# Fitting a minibinder to the surface of ClpS

The site on the ATP-dependent Clp protease adapter protein ClpS from Alkalispirochaeta poses a problem of mixed chemistry. Hydrophobic side chains lie among acidic and basic ones, so a binder must cover the oily surface while leaving each nearby charge either a partner or access to water.

Target sequence: MGRTESPDRAVDRAIRELVQEPKRYRVILHNDNYTTMDFVVEVLRLVFHKSPVESHAIMMKIHKTGQGIVGVYSYDIAATRAARTRSLAKEGGYPLKCTIEEVS

Starting minibinder, 84 residues: RLSEREVERIIEELREELEREGAPPILPENKERGKRILRELKEAGLSFKEAFRILAETTREYGGQIGNFSLRSLFQILEEVYSE

Modelled complex:
């Protein structure tokens, strides 16, 4: 007979988890000398659902400063969108680097 | 402590509100987190009413919300979890 969690313990944990703010992760695109500005805008539009104006602004920040925050999401969303970005970059032949980091 | 009758009345009021006003907006990541958390109550053996009573009582105790969740959003998420 394996150990089972009592309903009271499950309730206590659930309430504590509901109260805690979820951890947030920022997704970051990094500048390089080979990825085109048009491709970066395309990723921002398709993967991150940014408007045309916002996509261009983020692309320019990446170009000018070396990197740019694309958005802040839960882990699952950040990881999924980063993976899709890396897949699209690979398919297009671009070395576009996309990372995620916990917001602290 | 909420009685069984009080729980049933609150559920009926929430159903009527949802029909009249529609579902509250819930950020997708908060909805998925809420589903994950509330599924643990189902897996621990609580009935829908038992789980809802606890959420309703806790919501009152916390002044109307538990973290980012209103009672209406918790009810909606709980219904989805218990329908799986």
């Amino acid at each position: 007979m394996g150990r089972t969690e009592s309903p009271d313990r499950a309730v206590d944990r659930a309430i504590r988890e509901l109260v805690q703010e979820p951890k947030r992760y920022r997704v970051i695109l990094h500048n390089d000398n080979y990825t085109t500005m048009d491709f970066v805008v395309e990723v921002l539009r398709l993967v991150f659902h940014k408007s045309p104006v916002e996509s261009h602004a983020i692309m320019m920040k990446i170009h000018k400063t070396g990197q740019g925050i694309v958005g802040v999401y839960s882990y699952d969303i950040a990881a999924t969108r980063a993976a899709r970005t890396r897949s699209l970059a690979k398919e297009g032949g671009y070395p576009l680097k996309c990372t995620i980091e916990e917001v602290s | 402590r909420l009685s069984e009758r009080e729980v049933e009345r609150i559920i009926e009021e929430l159903r009527e509100e949802l029909e009249r006003e529609g579902a509250p907006p819930i950020l997708p990541e908060n909805k998925e987190r809420g589903k994950r958390i509330l599924r643990e109550l189902k897996e621990a053996g609580l009935s829908f009413k038992e789980a809802f009573r606890i959420l309703a009582e806790t919501t009152r105790e916390y002044g109307g919300q538990i973290g980012n969740f209103s009672l209406r959003s918790l009810f909606q998420i709980l219904e989805e979890v218990y329908s799986e």

Every structure here, and every verdict on whether binding rises, falls or holds, is computed rather than measured. Each trial makes two substitutions in the baseline, the best design so far. Residues of ClpS are marked as the target's, and all others belong to the binder.

## Trial 1: Ala44Val and Thr58Phe

Ala44Val with Thr58Phe versus the baseline is a tie in predicted binding. On helix 2, valine turns a glancing contact with target Pro7 and Ala10 into packing, but Leu46 loses that proline. On helix 3, phenylalanine meets target Ile15 as threonine does, now joined by Tyr62. The gains and the loss may cancel, and the starting design stays.

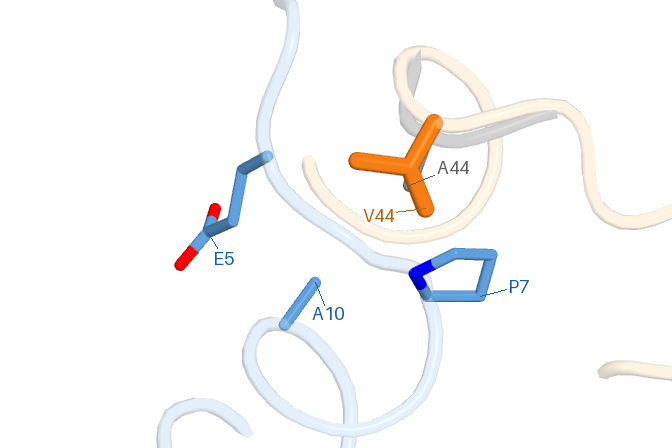
Ala44Val near target Glu5, Pro7 and Ala10, with the old binder overlaid on the new pose, the old side chain gray, the new one orange and target residues blue. Each close-up shows one of several predicted models, with close polar atoms joined by dashes; the text goes by what most predictions agree on, which may be fewer bonds.

## Trial 2: Arg33Glu and Ile37Leu

Of the baseline and the Arg33Glu, Ile37Leu variant, the better predicted binder is the baseline. On its helix 2, Arg33 hydrogen bonds to the backbone of target Glu17 and Gln20, while Ile37 rests on target Ala14, Glu17 and Leu18. The variant cannot be placed reliably. Glutamate cannot donate those hydrogen bonds, a plausible cause, though leucine's different branching may also matter.

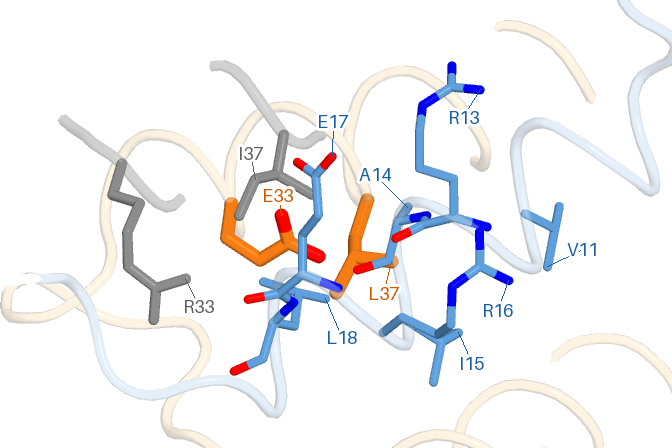
Ile37Leu and Arg33Glu overlaid on the baseline pose, near target Ala14, Glu17 and Leu18.

## Trial 3: Arg33Asp and Ile66Gln

The thing to know about Arg33Asp with Ile66Gln is that it weakens the modelled interaction. An acid again replaces the hydrogen bond donor at 33, and a polar amide replaces the loop isoleucine that covers target Leu18 and Val19. Either could be costly, and no dependable pose emerges to help distinguish them.

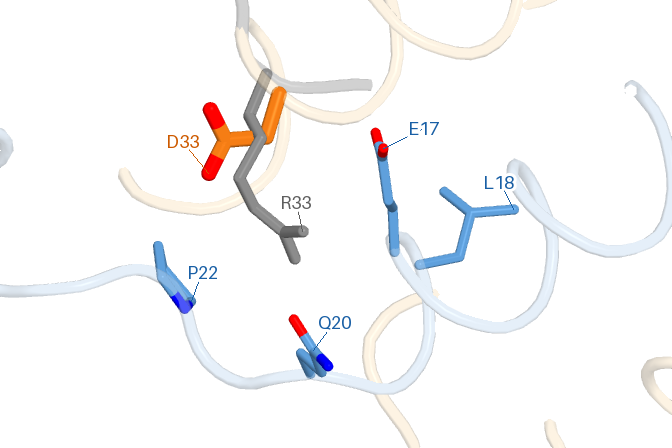
Arg33Asp overlaid on the baseline pose, with target Glu17, Leu18, Gln20 and Pro22.

## Trial 4: Ala44Leu and Leu46Thr

Against the target, the Ala44Leu, Leu46Thr variant is predicted to perform worse than the baseline. Ala44 only grazes target Pro7 and Ala10, while loop residue Leu46 lies against the proline. The variant's placement is uncertain, but leucine may crowd position 44, or threonine may offer too little hydrophobic surface at 46.

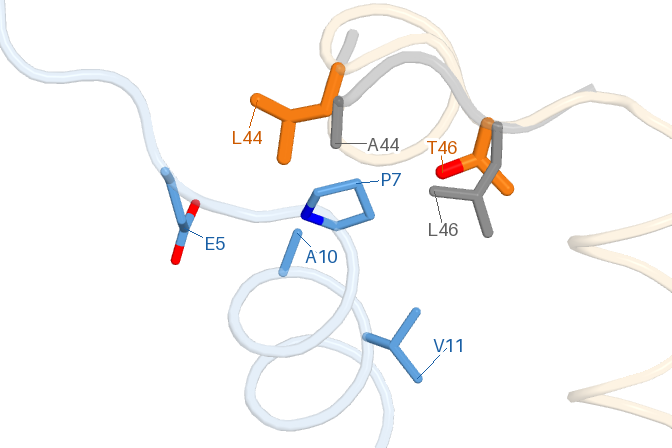
Ala44Leu and Leu46Thr overlaid on the baseline pose, near target Pro7, Ala10 and Val11.

## Trial 5: Arg33Lys and Ile66Met

Arg33Lys with Ile66Met versus the baseline comes out even in computed binding. Lysine keeps the positive charge and a hydrogen bond to target Gln20, and methionine still covers target Leu18 and Val19. The binder shifts, gaining contacts with target Tyr75 and Lys23 but losing the bond from Asn68 to target Glu21. Conserving the chemistry seems tolerable, but neither substitution is kept.

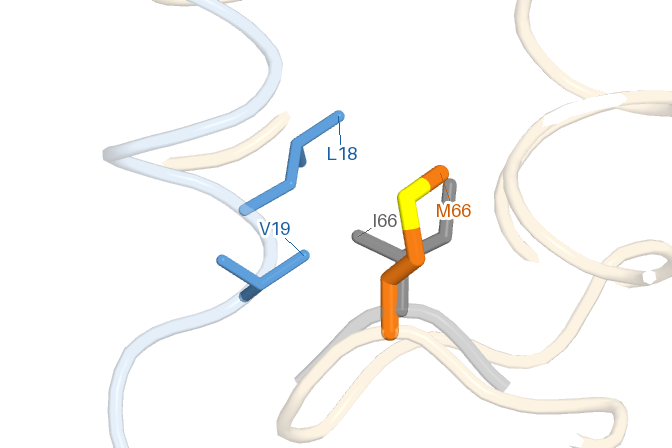
Ile66Met beside target Leu18 and Val19, with the old binder overlaid on the new pose.

## Trial 6: Asn30Glu and Ile54Ala

Between the baseline and the Asn30Glu, Ile54Ala variant, the better predicted binder is the variant. Asn30, on helix 2, has no steady partner, and glutamate only brushes target Pro22. On helix 3, alanine keeps isoleucine's contact with target Val11.

Elsewhere, Tyr62 and Ile66 reach target Ile15 and Arg33 bonds to the backbone of target Leu18, while Asn68 loses its bond to target Glu21. A smaller residue at 54 may let the binder settle closer, though neither substitution is tested alone. Both enter the baseline.

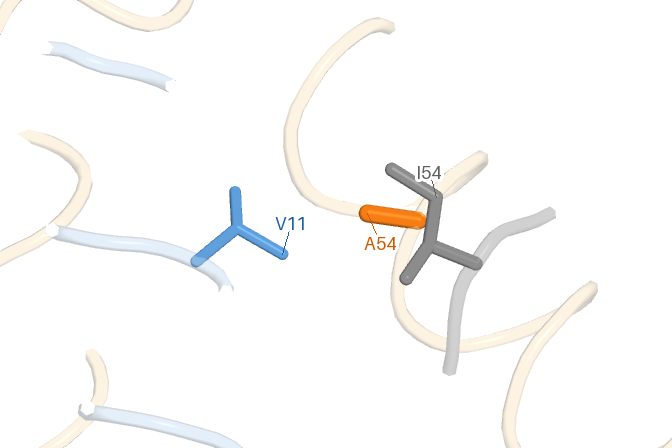
Ile54Ala beside target Val11.

## Trial 7: Gln65Asp and Gly67Leu

The point about Gln65Asp with Gly67Leu is that it greatly strengthens the predicted interaction. In the loop after helix 3, Gln65 has no stable contact and Gly67 merely skims target Leu18 and Val19. Aspartate now lies against target Ile77 and Arg81, forming a salt bridge with the arginine, while leucine covers target Ile15 and Leu18.

The binder also repositions: Leu27 meets target Tyr75 and Glu30 bonds to that residue's backbone, although Glu30 nears the like charge of target Glu21 and Arg33 gives up some backbone bonds. Pairing a charge while burying oily surface probably explains the gain. Both substitutions are carried forward.

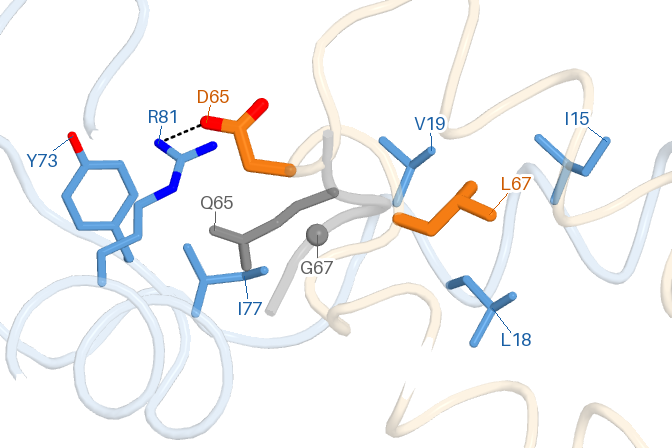
Gly67Leu and Gln65Asp with target Ile15, Leu18, Ile77 and Arg81, the old binder overlaid on the new pose.

## Trial 8: Ile26Thr and Leu41Lys

The Ile26Thr, Leu41Lys variant is expected to perform far worse against ClpS than the baseline. Loop residue Ile26 hardly reaches target Asp76, whereas Leu41 on helix 2 sits against target Ala10, Val11 and Ala14. The variant has no trustworthy pose, but placing a charge on that nonpolar patch seems the likelier problem.

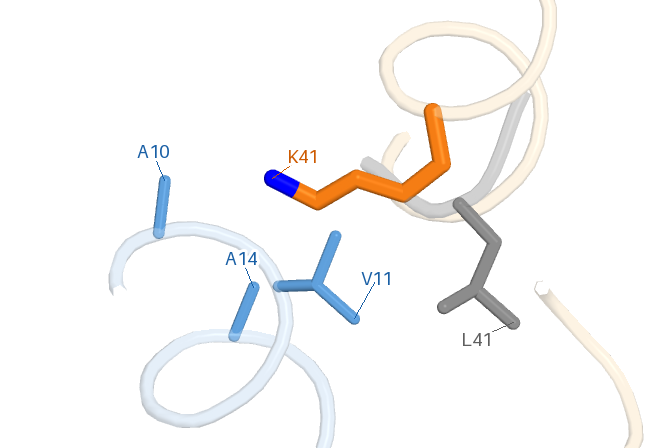
Leu41Lys with target Ala10, Val11 and Ala14.

## Trial 9: Glu30Thr and Leu38Gln

Glu30Thr with Leu38Gln versus the baseline gives a large predicted advantage to the baseline. Glu30 accepts hydrogen bonds from the backbone of target Tyr75 and Asp76, which threonine may be too short to reach. Leu38 scarcely contacts target Leu18, so glutamine might instead disturb the packing of helix 2 within the binder. Without a settled pose, both ideas are tentative.

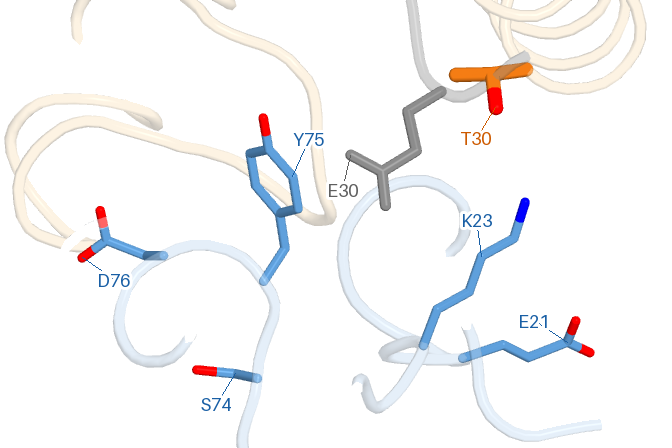
Glu30Thr with target Glu21, Tyr75 and Asp76.

## Trial 10: Glu30Arg and Ser73Asn

Of the baseline and the Glu30Arg, Ser73Asn variant, the baseline is by far the better modelled binder. Arginine turns the like-charge approach to target Glu21 into a salt bridge, but gives up the backbone bonds to target Tyr75 and Asp76. On helix 4, asparagine loses serine's hydrogen bond to target Asp76, and the pose moves, taking Leu27 off target Tyr75. An attractive charge pair apparently cannot repay the loss of this network.

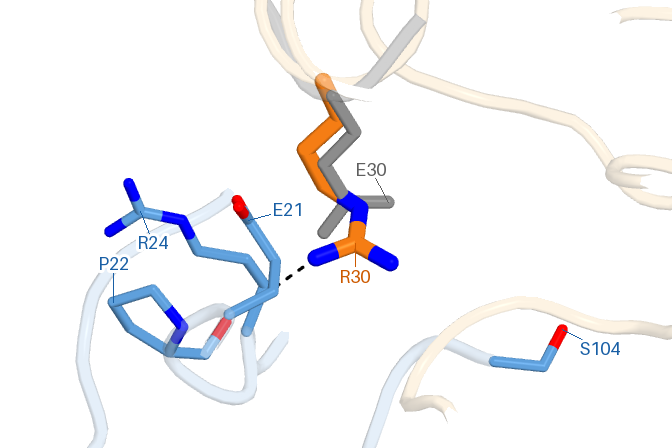
Glu30Arg near target Glu21, Pro22 and Arg24, with the old binder overlaid on the new pose.

## Trial 11: Arg33Lys and Glu40Ile

What matters about Arg33Lys with Glu40Ile is that it weakens predicted binding. Lysine preserves the salt bridge that Arg33 now makes with target Glu21, but not its bond to the backbone of target Glu17. Farther along helix 2, isoleucine touches target Ala10 and Arg13 but forfeits glutamate's salt bridge to the arginine. The added packing seems a poor exchange for these polar contacts.

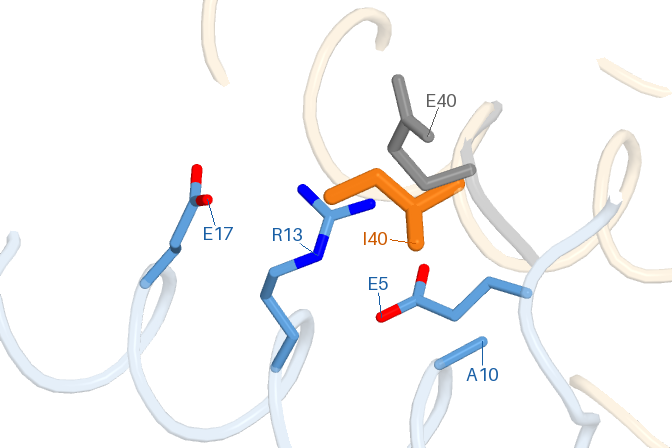
Glu40Ile with target Glu5, Ala10, Arg13 and Glu17.

## Trial 12: Thr58Ile and Phe69Tyr

Against the target, the Thr58Ile, Phe69Tyr variant is computed to outperform the baseline. Isoleucine offers target Ile15 a fully nonpolar partner in place of threonine. In the loop, tyrosine keeps the ring against target Leu18 and Glu21 and adds a hydrogen bond to the glutamate. The ring leaves target Asp76, which Ile26 now contacts. Either substitution could contribute, and both join the baseline.

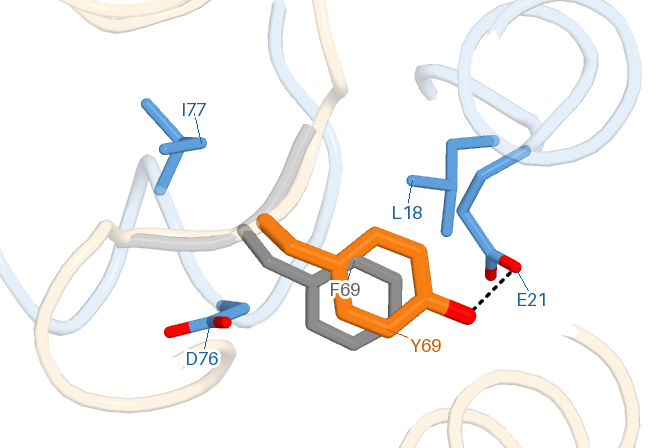
Phe69Tyr with target Leu18, Glu21, Asp76 and Ile77.

## Trial 13: Glu30Thr and Asp65Leu

Glu30Thr with Asp65Leu versus the baseline favors the baseline by a wide predicted margin. Threonine removes the carboxylate that binds the backbone of target Tyr75 and Asp76, and leucine cannot form a salt bridge with target Arg81. No convincing pose is found, perhaps because both polar anchors go at once.

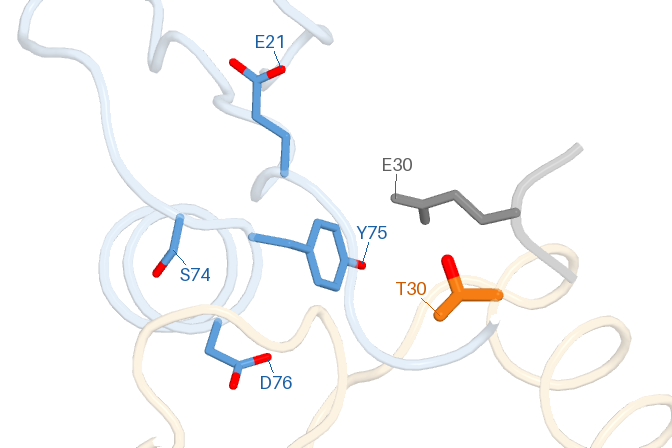
Glu30Thr with target Glu21, Ser74, Tyr75 and Asp76.

## Trial 14: Arg33Leu and Ala44Pro

Between the baseline and the Arg33Leu, Ala44Pro variant, the baseline is predicted to bind much better. Leucine loses arginine's bonds to target Glu17 and Glu21, and proline, which may distort helix 2, loses alanine's light contacts around target Pro7. In the altered pose, Gly63 and Asp65 lose their bonds to target Arg81 and Leu67 leaves target Ile15, suggesting that local damage spreads.

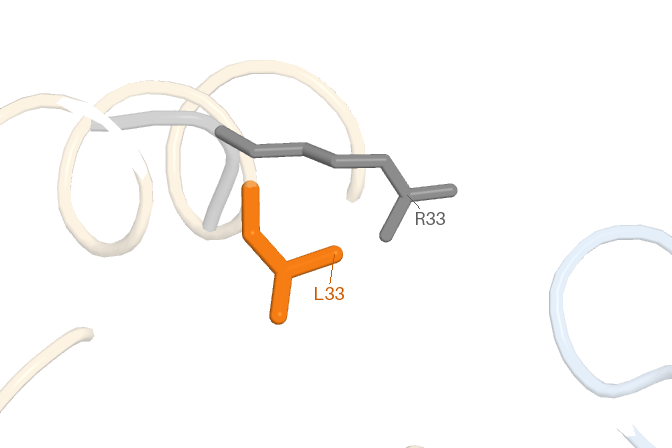
Arg33Leu, with the old binder overlaid on the new pose and no target residue close enough to draw.

## Trial 15: Leu27Glu and Ala44Tyr

The thing to know about Leu27Glu with Ala44Tyr is that it sharply weakens the computed interaction. Loop position 27 still contacts target Tyr75, and Tyr44 now presses against target Glu5 and Ala10, so the contacts alone do not explain the loss. Partly burying a carboxylate may be costly, as may fitting a large ring at 44.

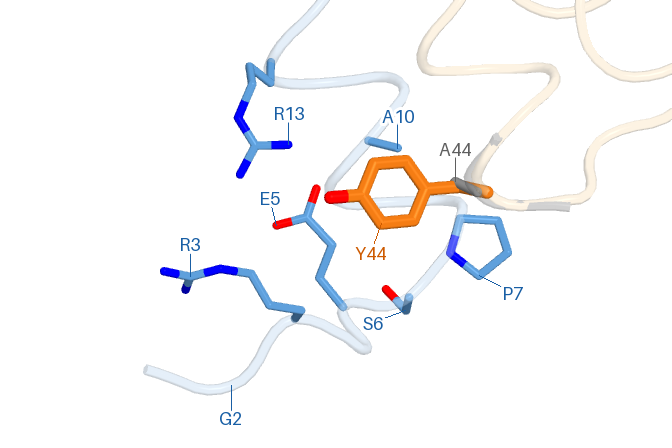
Ala44Tyr near target Glu5, Pro7, Ala10 and Arg13.

## Trial 16: Ala44Tyr and Asp65Trp

The Ala44Tyr, Asp65Trp variant is predicted to fare far worse against the target than the baseline. Tyrosine again adds bulk where alanine just skirts target Pro7 and Ala10, and tryptophan removes the negative charge facing target Arg81. The variant's pose is unresolved, and either change could be responsible.

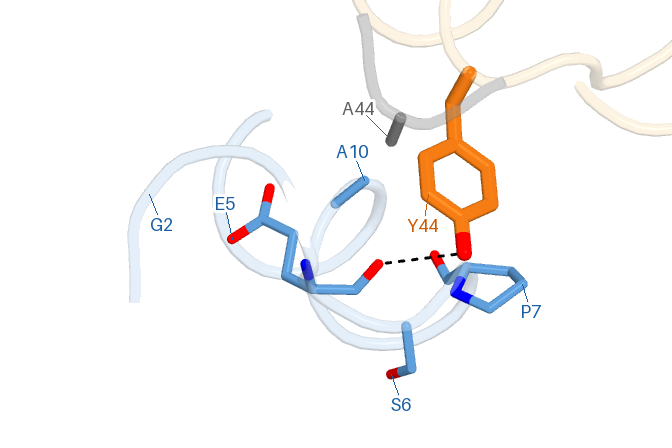
Ala44Tyr near target Glu5, Ser6, Pro7 and Ala10.

## Trial 17: Asp65Glu and Tyr69Phe

For Asp65Glu with Tyr69Phe versus the baseline, the predicted advantage goes to the baseline. The longer acid keeps the salt bridge to target Arg81 but trades target Ile77 for target Tyr73. Phenylalanine loses the hydrogen bond to target Glu21. Bonds from Gly63 to target Arg81 and from Arg33 to target Glu17 also disappear, so even conservative changes seem able to upset the surrounding geometry.

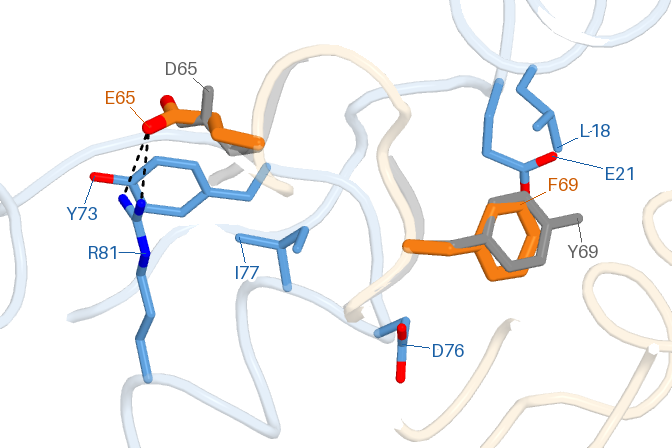
Tyr69Phe and Asp65Glu near target Glu21, Tyr73, Ile77 and Arg81.

## Trial 18: Leu67Lys and Leu74Val

Of the baseline and the Leu67Lys, Leu74Val variant, the much better predicted binder is the baseline. Lysine leaves target Ile15 and Leu18 for target Val19, bringing its charge near target Lys23. Valine on helix 4 loses only a faint contact with target Leu18, and Gly63 loses its bond to target Arg81. Lost hydrophobic cover and repulsion at 67 offer the likelier explanation.

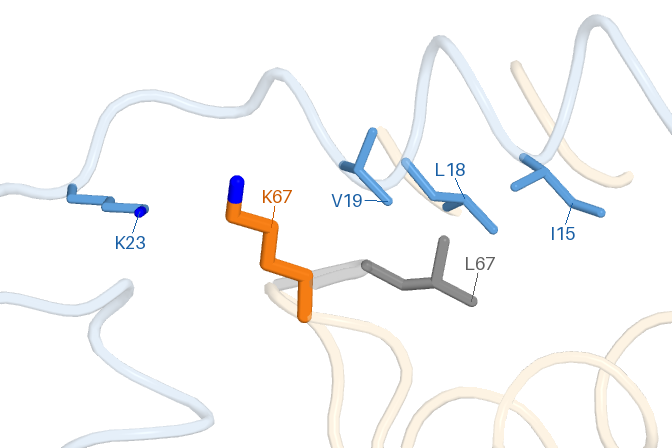
Leu67Lys with target Ile15, Leu18, Val19 and Lys23.

## The resulting design

The best design comes from trial 12 and carries Asn30Glu, Ile54Ala, Thr58Ile, Gln65Asp, Gly67Leu and Phe69Tyr. Its interface is confidently modelled, and its predicted binding is far better than that of the start.

Final sequence: RLSEREVERIIEELREELEREGAPPILPEEKERGKRILRELKEAGLSFKEAFRALAEITREYGGDILNYSLRSLFQILEEVYSE

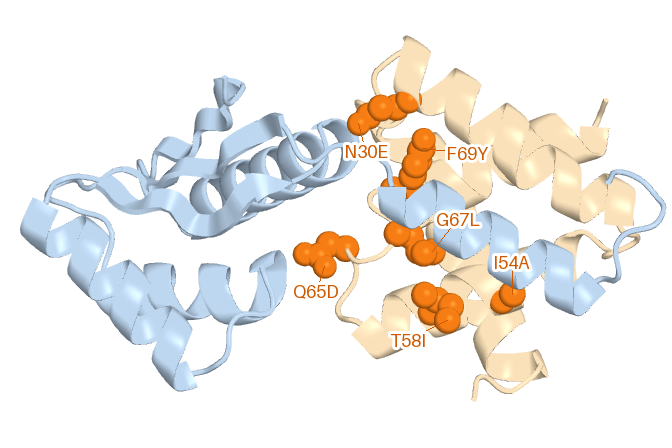
The final complex, with the target pale blue, the binder pale orange and side chains that differ from the start as orange spheres.

## What ClpS wants from a binder

The predictions favor nonpolar cover along the target helix bearing Val11, Ala14, Ile15 and Leu18. The binder supplies it through Ile37, Leu41, Ile58 and Leu67, with a small alanine sufficient at 54.

Around that strip, they favor well-placed polar groups. Asp65 offers a short acid to target Arg81, Glu40 pairs with target Arg13, and Arg33 and the Tyr69 hydroxyl engage target Glu21. Glu30 reaches the backbone of target Tyr75 and Asp76 despite a nearby like charge, while the small hydroxyls of Ser70 and Ser73 bond to target Asp76.

Because substitutions come in pairs, rules for single positions remain inferences. Still, the predictions argue against charges at 27, 41 and 67, acidic or nonpolar residues at 33, bulky residues or proline at 44, and replacing the acids at 30, 40 and 65. They favor adding hydrophobic contact where the surrounding polar network stays intact.